Interviewer: How does a small helical protein hold a greasy surface bordered by charged side chains? That is the problem posed by this site on a glutathione S-transferase from the grass family.

The target: MAGEINEVKLLGMWASPYMARVKLALHIKDVSYEYVEEDLTNKSELLLRSNPVRNMVPVLIHDGKPICEPQVIIQYIDEAFAPAGKALLPADLYERAVARFWAAYIDDKVLPPWEMILKAKTDEERAEWAKQTFGAMDALEDGFRKCSMGKGFFGGDDVGYLDVLLGGMVPWLYATDREDLWPQLL

The starting 63-residue minibinder: SVFEQLIKALEDGDYEKFEELYEKVVKKSRNPKIAREFLKLLTILYNDGIFSIEEFEKIEKSV

Computed backbone of the complex, before any changes:
Amino acid sequence: MAGEINEVKLLGMWASPYMARVKLALHIKDVSYEYVEEDLTNKSELLLRSNPVRNMVPVLIHDGKPICEPQVIIQYIDEAFAPAGKALLPADLYERAVARFWAAYIDDKVLPPWEMILKAKTDEERAEWAKQTFGAMDALEDGFRKCSMGKGFFGGDDVGYLDVLLGGMVPWLYATDREDLWPQLL
Amino acid sequence: SVFEQLIKALEDGDYEKFEELYEKVVKKSRNPKIAREFLKLLTILYNDGIFSIEEFEKIEKSV
């Protein structure tokens, strides 16, 4: 077996929805990678060297060159492995801009209140964060209608960029189901 | 939980049961298109081995 010409490592941690997105993107592009679990209470020298500005995961290391920040990583994967897999972002400039708008909306308005549901210490706090998440999900429903064009994914017939971002939330649906909120959040 | 039942149906290869649960979730959902979206993504994450049952359960226990 020849050595890796196109070596890919993913520095992550098991509980990160952002790591889940990167795994999904790599899978869609049929990219082999080494997963490296980081202990965020005892960060490795590799992590500190690879992301010295933020010292955070996920980090994608492609042929020894680190790429940081979750959406930057996914867009890099989309561009770097384009011949090997399906495009995540649309080629049309307007459609691409709309996808990036919803991508920002997900990270700015959907994930934060969702995460706060899981951290809430009282039923009142949990209900308030759930209400905000409901509003964000309503907006996503309208965005889905417009972007999917009646097809099964945000990206149409196939998994696209927005579908990858939402995929990171899927393992967290299990935690939200504990609070009987899952059907209402969706 | 519904999530546990969905995962067990996928694990058992009981796709008829999975679809039954799937449609119940969608019918009860405030946002049925997003609900279908998450259920399709769940199928991909599990069937393609991106996340294992143990990893799903570990996340549940973490919260």
């Amino acid at each position: 077996m020849a050595g890796e010409i196109n070596e890919v490592k993913l520095l992550g941690m098991w509980a990160s929805p952002y790591m889940a997105r990167v795994k999904l993107a790599l899978h869609i592009k049929d990219v082999s990678y080494e997963y490296v679990e980081e202990d965020l209470t005892n960060k490795s020298e590799l992590l500190l060297r690879s992301n010295p500005v933020r010292n955070m995961v996920p980090v994608l290391i492609h042929d020894g060159k680190p790429i940081c920040e979750p959406q930057v990583i996914i867009q890099y994967i989309d561009e770097a492995f384009a011949p090997a897999g399906k495009a995540l972002l649309p080629a049309d400039l307007y459609e691409r801009a709309v996808a990036r708008f919803w991508a920002a909306y997900i990270d700015d308005k959907v994930l934060p209140p969702w995460e706060m549901i899981l951290k809430a210490k009282t039923d009142e706090e949990r209900a308030e964060w759930a209400k905000q998440t409901f509003g964000a999900m309503d907006a996503l429903e309208d965005g889905f209608r417009k972007c999917s064009m009646g097809k099964g994914f945000f990206g149409g017939d196939d998994v696209g960029y927005l579908d990858v971002l939402l995929g990171g939330m899927v393992p967290w649906l299990y935690a939200t189901d504990r609070e009987d909120l899952w059907p209402q959040l969706l | 939980s519904v999530f546990e039942q969905l995962i067990k149906a996928l694990e058992d290869g009981d796709y008829e049961k999975f679809e039954e649960l799937y449609e119940k979730v969608v019918k009860k959902s405030r946002n049925p298109k997003i609900a279908r979206e998450f259920l399709k993504l769940l199928t991909i994450l599990y069937n393609d081995g991106i996340f294992s049952i143990e990893e799903f359960e570990k996340i549940e226990k973490s919260v």

Designer: It has to cover the hydrophobic surface while accommodating those charges. Every structure and binding effect here is a computational prediction, not a measurement. Each design is compared with the incumbent, the best so far.

Interviewer: Verdict on R30Y/I34V/D48V/V63Q in the binder?

Designer: Predicted to be strongly detrimental. In the binder's third helix, I34 touches target M137, L140, E141 and F144, while the shorter valine keeps only E141. Loop residue 30 loses its salt bridge to target D138, and residue 48 its hydrogen bond to target H27. Q63 gains a hydrogen bond to the backbone of target A175 but leaves L118. The losses probably add up.

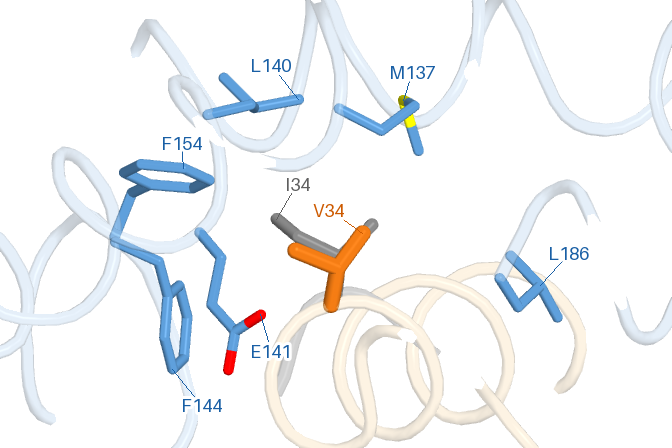
I34V near target M137, L140, E141 and F144, with the old side chain gray, the new one orange and target residues blue. Here and below, any dashes link polar atoms that lie close in one sampled model; some don't hold up in repeat predictions, and the text doesn't count them.

Interviewer: Does L6A/R30M/E55R/E60P improve binding?

Designer: No, it is predicted to bind far worse. The complex is too uncertain to describe new contacts. Originally, L6 and E60 touch target W182 and Y174, while R30 and E55 pair with target D138 and K23. Losing both charge pairs could hurt, as could proline in the fourth helix.

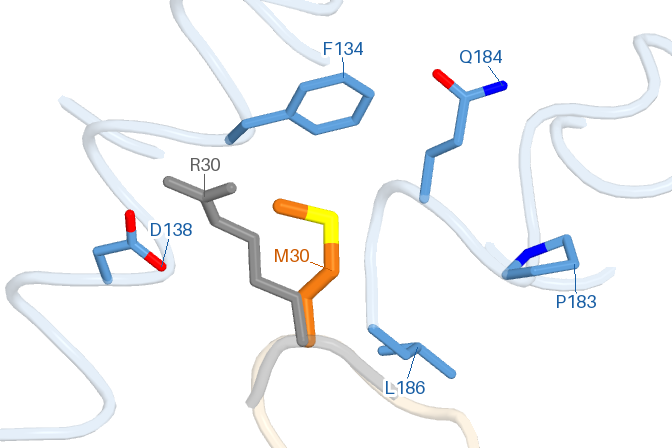
R30M near target F134, D138 and Q184.

Interviewer: If we make N31K/K33Y/L45Y/E55D, do we lose affinity?

Designer: No, predicted affinity holds, though the incumbent stays. K31 forms a salt bridge with target D138 as R30 loses its own. Y33 keeps the lysine's contacts, and Y45 adds hydrogen bonds to the target backbone at A20 and G167, but the shorter D55 no longer reaches target K23. Gains and losses may cancel.

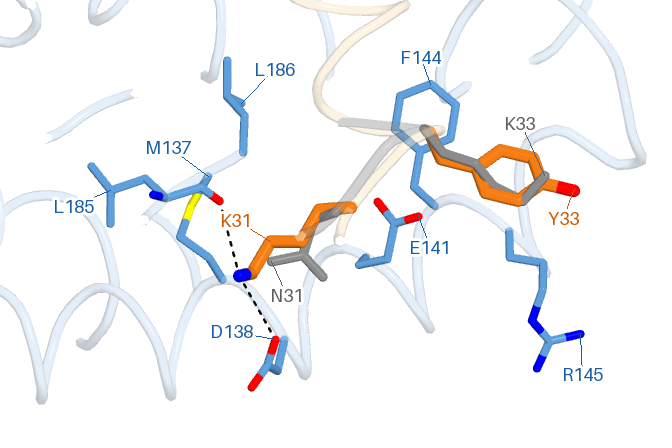
N31K/K33Y near target D138, E141, F144 and R145.

Interviewer: Is L41I a help, a hindrance or neither?

Designer: A hindrance, by prediction. From the third helix, leucine rests against target D163, L166 and G167. Isoleucine trades L166 for V170. The two are equally large, so branching nearer the backbone probably fits this spot less well.

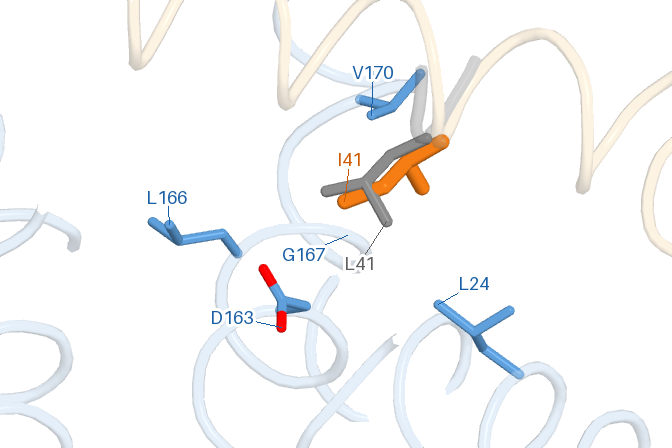
L41I near target D163, L166, G167 and V170.

Interviewer: Characterise the effect of E37V/E60A.

Designer: Favourable: modelled binding improves, and this becomes the incumbent. E37, in the third helix, puts a negative charge beside target D163. Valine withdraws from D163 and L166 but still touches F144, while A60 retains contact with target Y174. Relieved repulsion is a plausible cause, though neither substitution appears alone.

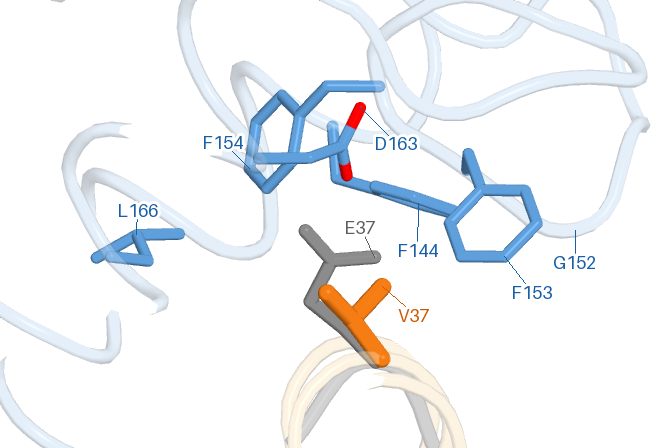
E37V near target F144, D163 and L166.

Interviewer: Does V25F/I50N leave the target more firmly bound?

Designer: No, much less firmly in the prediction. Loop residue I50 lies against target K23, L24 and H27, whereas the polar asparagine keeps only H27. In the second helix, F25 reaches target P183 and L186, where valine only grazes W182 and L186. That extra contact apparently cannot compensate.

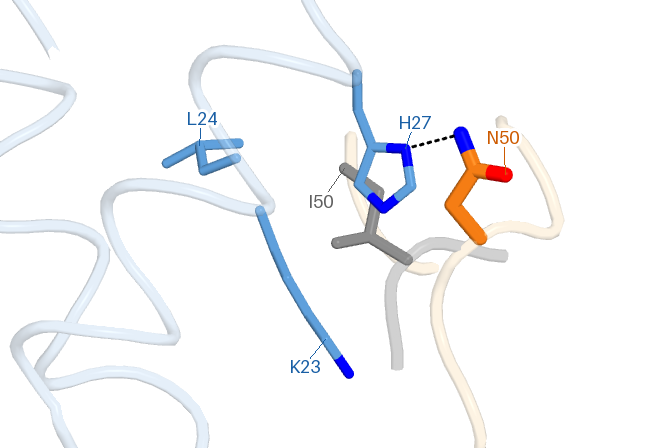
I50N near target K23, L24 and H27.

Interviewer: Your verdict on N31R/L45F?

Designer: Neutral by computation, so neither is kept. Arginine turns a hydrogen bond with target D138 into a salt bridge, and phenylalanine adds target L24 and G167 to leucine's contacts with V170 and P171. The added contacts don't explain the flat result.

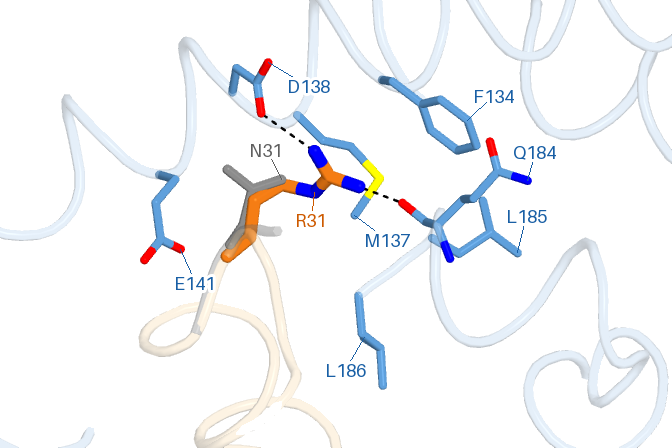
N31R near target M137, D138, E141 and Q184.

Interviewer: Does E4Q make the binder bind better?

Designer: Yes, predicted binding goes up, and we carry it forward. This first-helix residue still touches target Y174 and gains a backbone hydrogen bond to D177, though binder S1 loses its bond there. Removing a negative charge near that aspartate may be what helps.

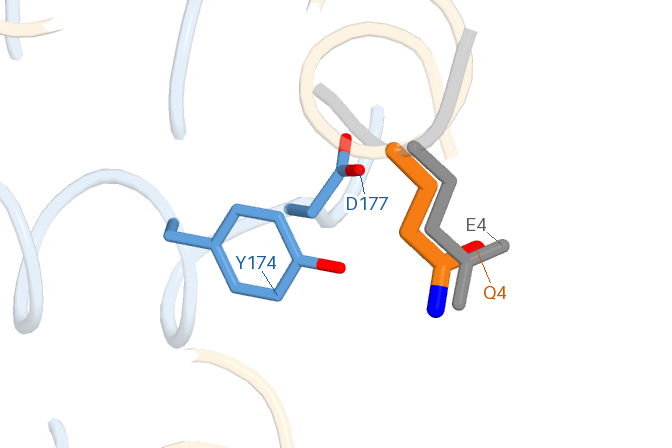
E4Q near target Y174 and D177.

Interviewer: Do we lose affinity with R30K/I59V?

Designer: Yes, computed affinity falls. R30 pairs with target D138 and hydrogen-bonds to Q184, while lysine touches only F134. Positive charge alone seems no replacement for arginine's reach and multiple donors. The fourth helix changes too, with V59 trading target A15 for W172 and A175, so either substitution could be responsible.

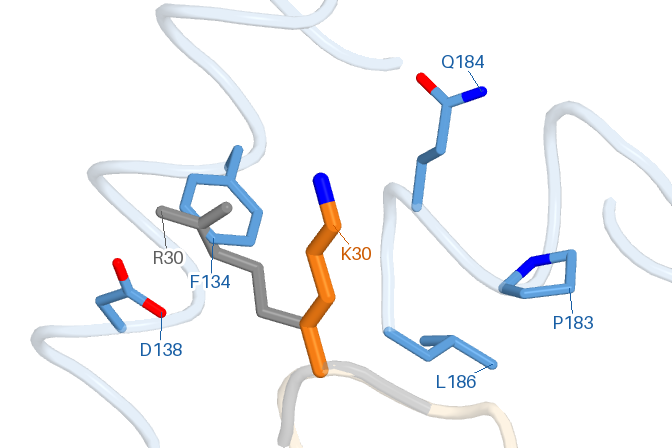
R30K near target F134, D138 and Q184.

Interviewer: Does F3L/I50T/E55H/A60V help or hinder?

Designer: It is predicted to hinder greatly. L3 keeps phenylalanine's neighbours, target L173, Y174, D177 and W182, but loses the backbone hydrogen bond to D177. T50 gives up target L24 and H27, and V60 gives up A175. H55 newly engages target W14, which seemingly cannot offset the thinner packing.

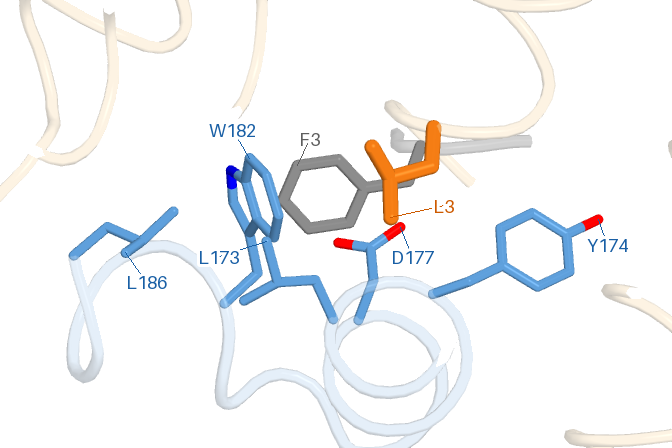
F3L near target L173, Y174, D177 and W182.

Interviewer: How would you characterise E20K/K33N/K58R/A60K?

Designer: Favourable: predicted binding improves, making this the incumbent. K60 adds a salt bridge to target D177, which alanine cannot offer, and N33 adds a hydrogen bond to target E141. R58 touches target W14 as lysine does, and residue 20 has no lasting target contact either way. The new polar pairings may explain the gain, but none is isolated.

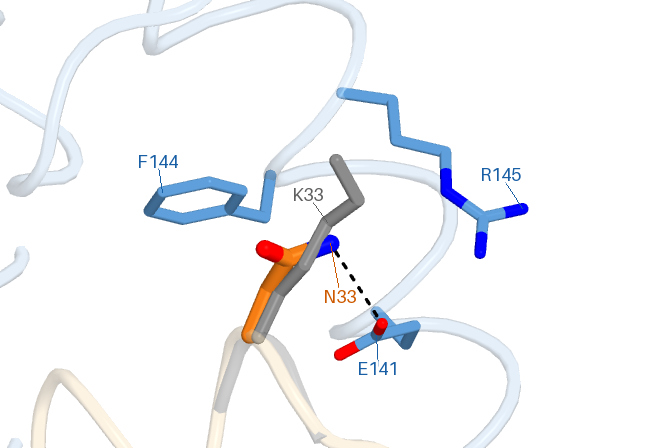
K33N near target E141, F144 and R145.

Interviewer: Is the target held more firmly with E57R?

Designer: No, less firmly, as modelled. In the fourth helix, E57 hydrogen-bonds to target Y174, which arginine hardly reaches. Binder K60 also loses its salt bridge to target D177. Glutamate probably suits this position because it can accept a bond from the tyrosine hydroxyl.

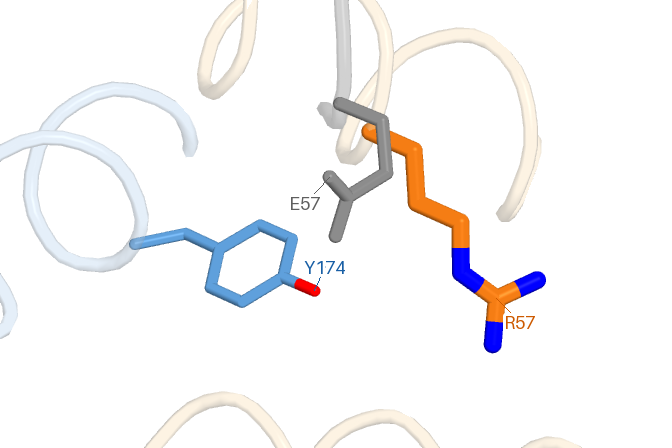
E57R near target Y174.

Interviewer: Verdict on V37A/F38A/K40F/I50E?

Designer: Very detrimental, the prediction says. F38 nestles among target W114, M137, L166, M169, V170, L173 and L186, and alanine probably leaves a cavity. A37 still touches target F144. F40 gains target V159 but loses lysine's hydrogen bond to the G152 backbone, and E50 swaps hydrophobic packing for polar bonds. The blame cannot be apportioned.

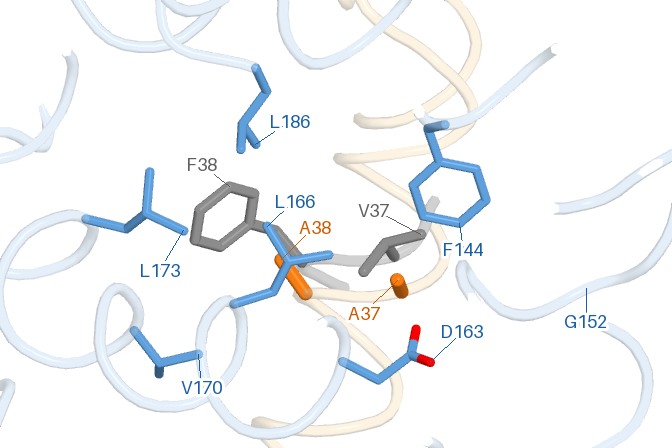
V37A/F38A near target F144, L166, V170 and L173.

Interviewer: Does L42V/L45F improve binding?

Designer: No, it is expected to bind worse. V42 still touches target V170, and F45 adds target A20, G167 and P171, while the K60 salt bridge disappears. Since F45 also occurs in a neutral design, the smaller, helix-disfavouring valine is a suspect, though the backgrounds differ.

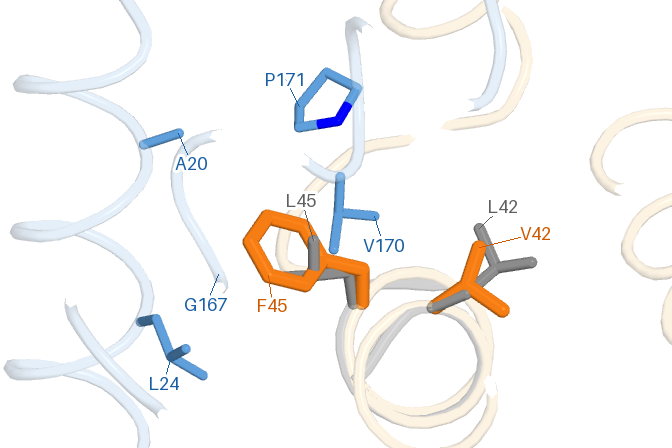
L42V/L45F near target A20, L24, V170 and P171.

Interviewer: If we make N31E/K40Y, does affinity suffer?

Designer: Yes, predicted affinity drops. E31 replaces a hydrogen bond to target D138 with a nearby like charge, and loses the backbone bond to L186. Y40 gains target V159 but gives up the bond to G152. Repulsion would fit, since lysine and arginine at 31 both occur in neutral designs.

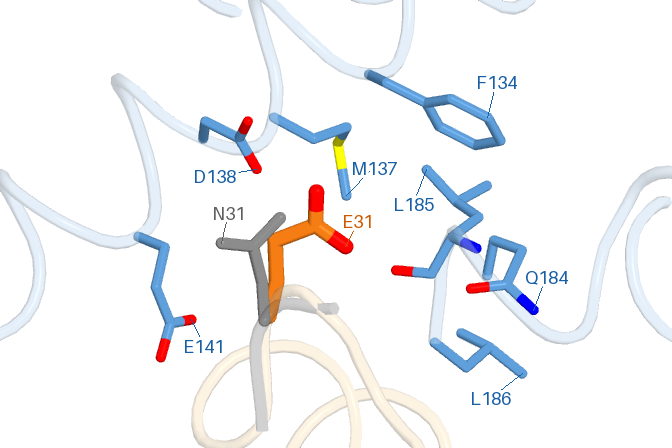
N31E near target M137, D138, E141 and L186.

Interviewer: Which design is best overall?

Designer: The one carrying E4Q/E20K/K33N/E37V/K58R/E60K. Its modelled interface is confident, and it is predicted to bind far better than the start.

Its sequence: SVFQQLIKALEDGDYEKFEKLYEKVVKKSRNPNIARVFLKLLTILYNDGIFSIEEFERIKKSV

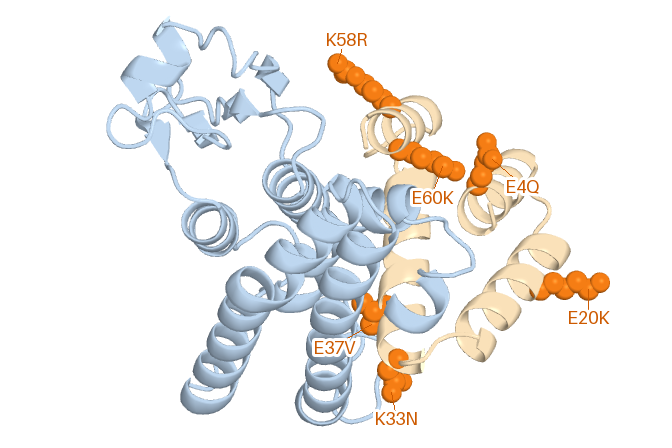
The final complex, with the target pale blue, the binder pale orange and side chains that differ from the start as orange spheres.

Interviewer: So what does this target want from a binder?

Designer: The predictions favor a well-filled hydrophobic centre: binder F38 in its pocket, I34 beside it, and leucines at 41 and 42, with F3 and I50 covering the flanks. Position 45 seems to have room for an aromatic ring, without clear benefit.

Around the edge, they favor R30 and N31 by target D138, N33 by E141, K40 by the G152 backbone, K60 by D177 and E57 by Y174. They favor uncharged residues at 4 and 37. They argue against acids facing the target's aspartates, smaller or polar replacements for the hydrophobic anchors, and isoleucine at 41. Much of this rests on grouped substitutions, so the clearest individual preferences are Q4, L41 and E57.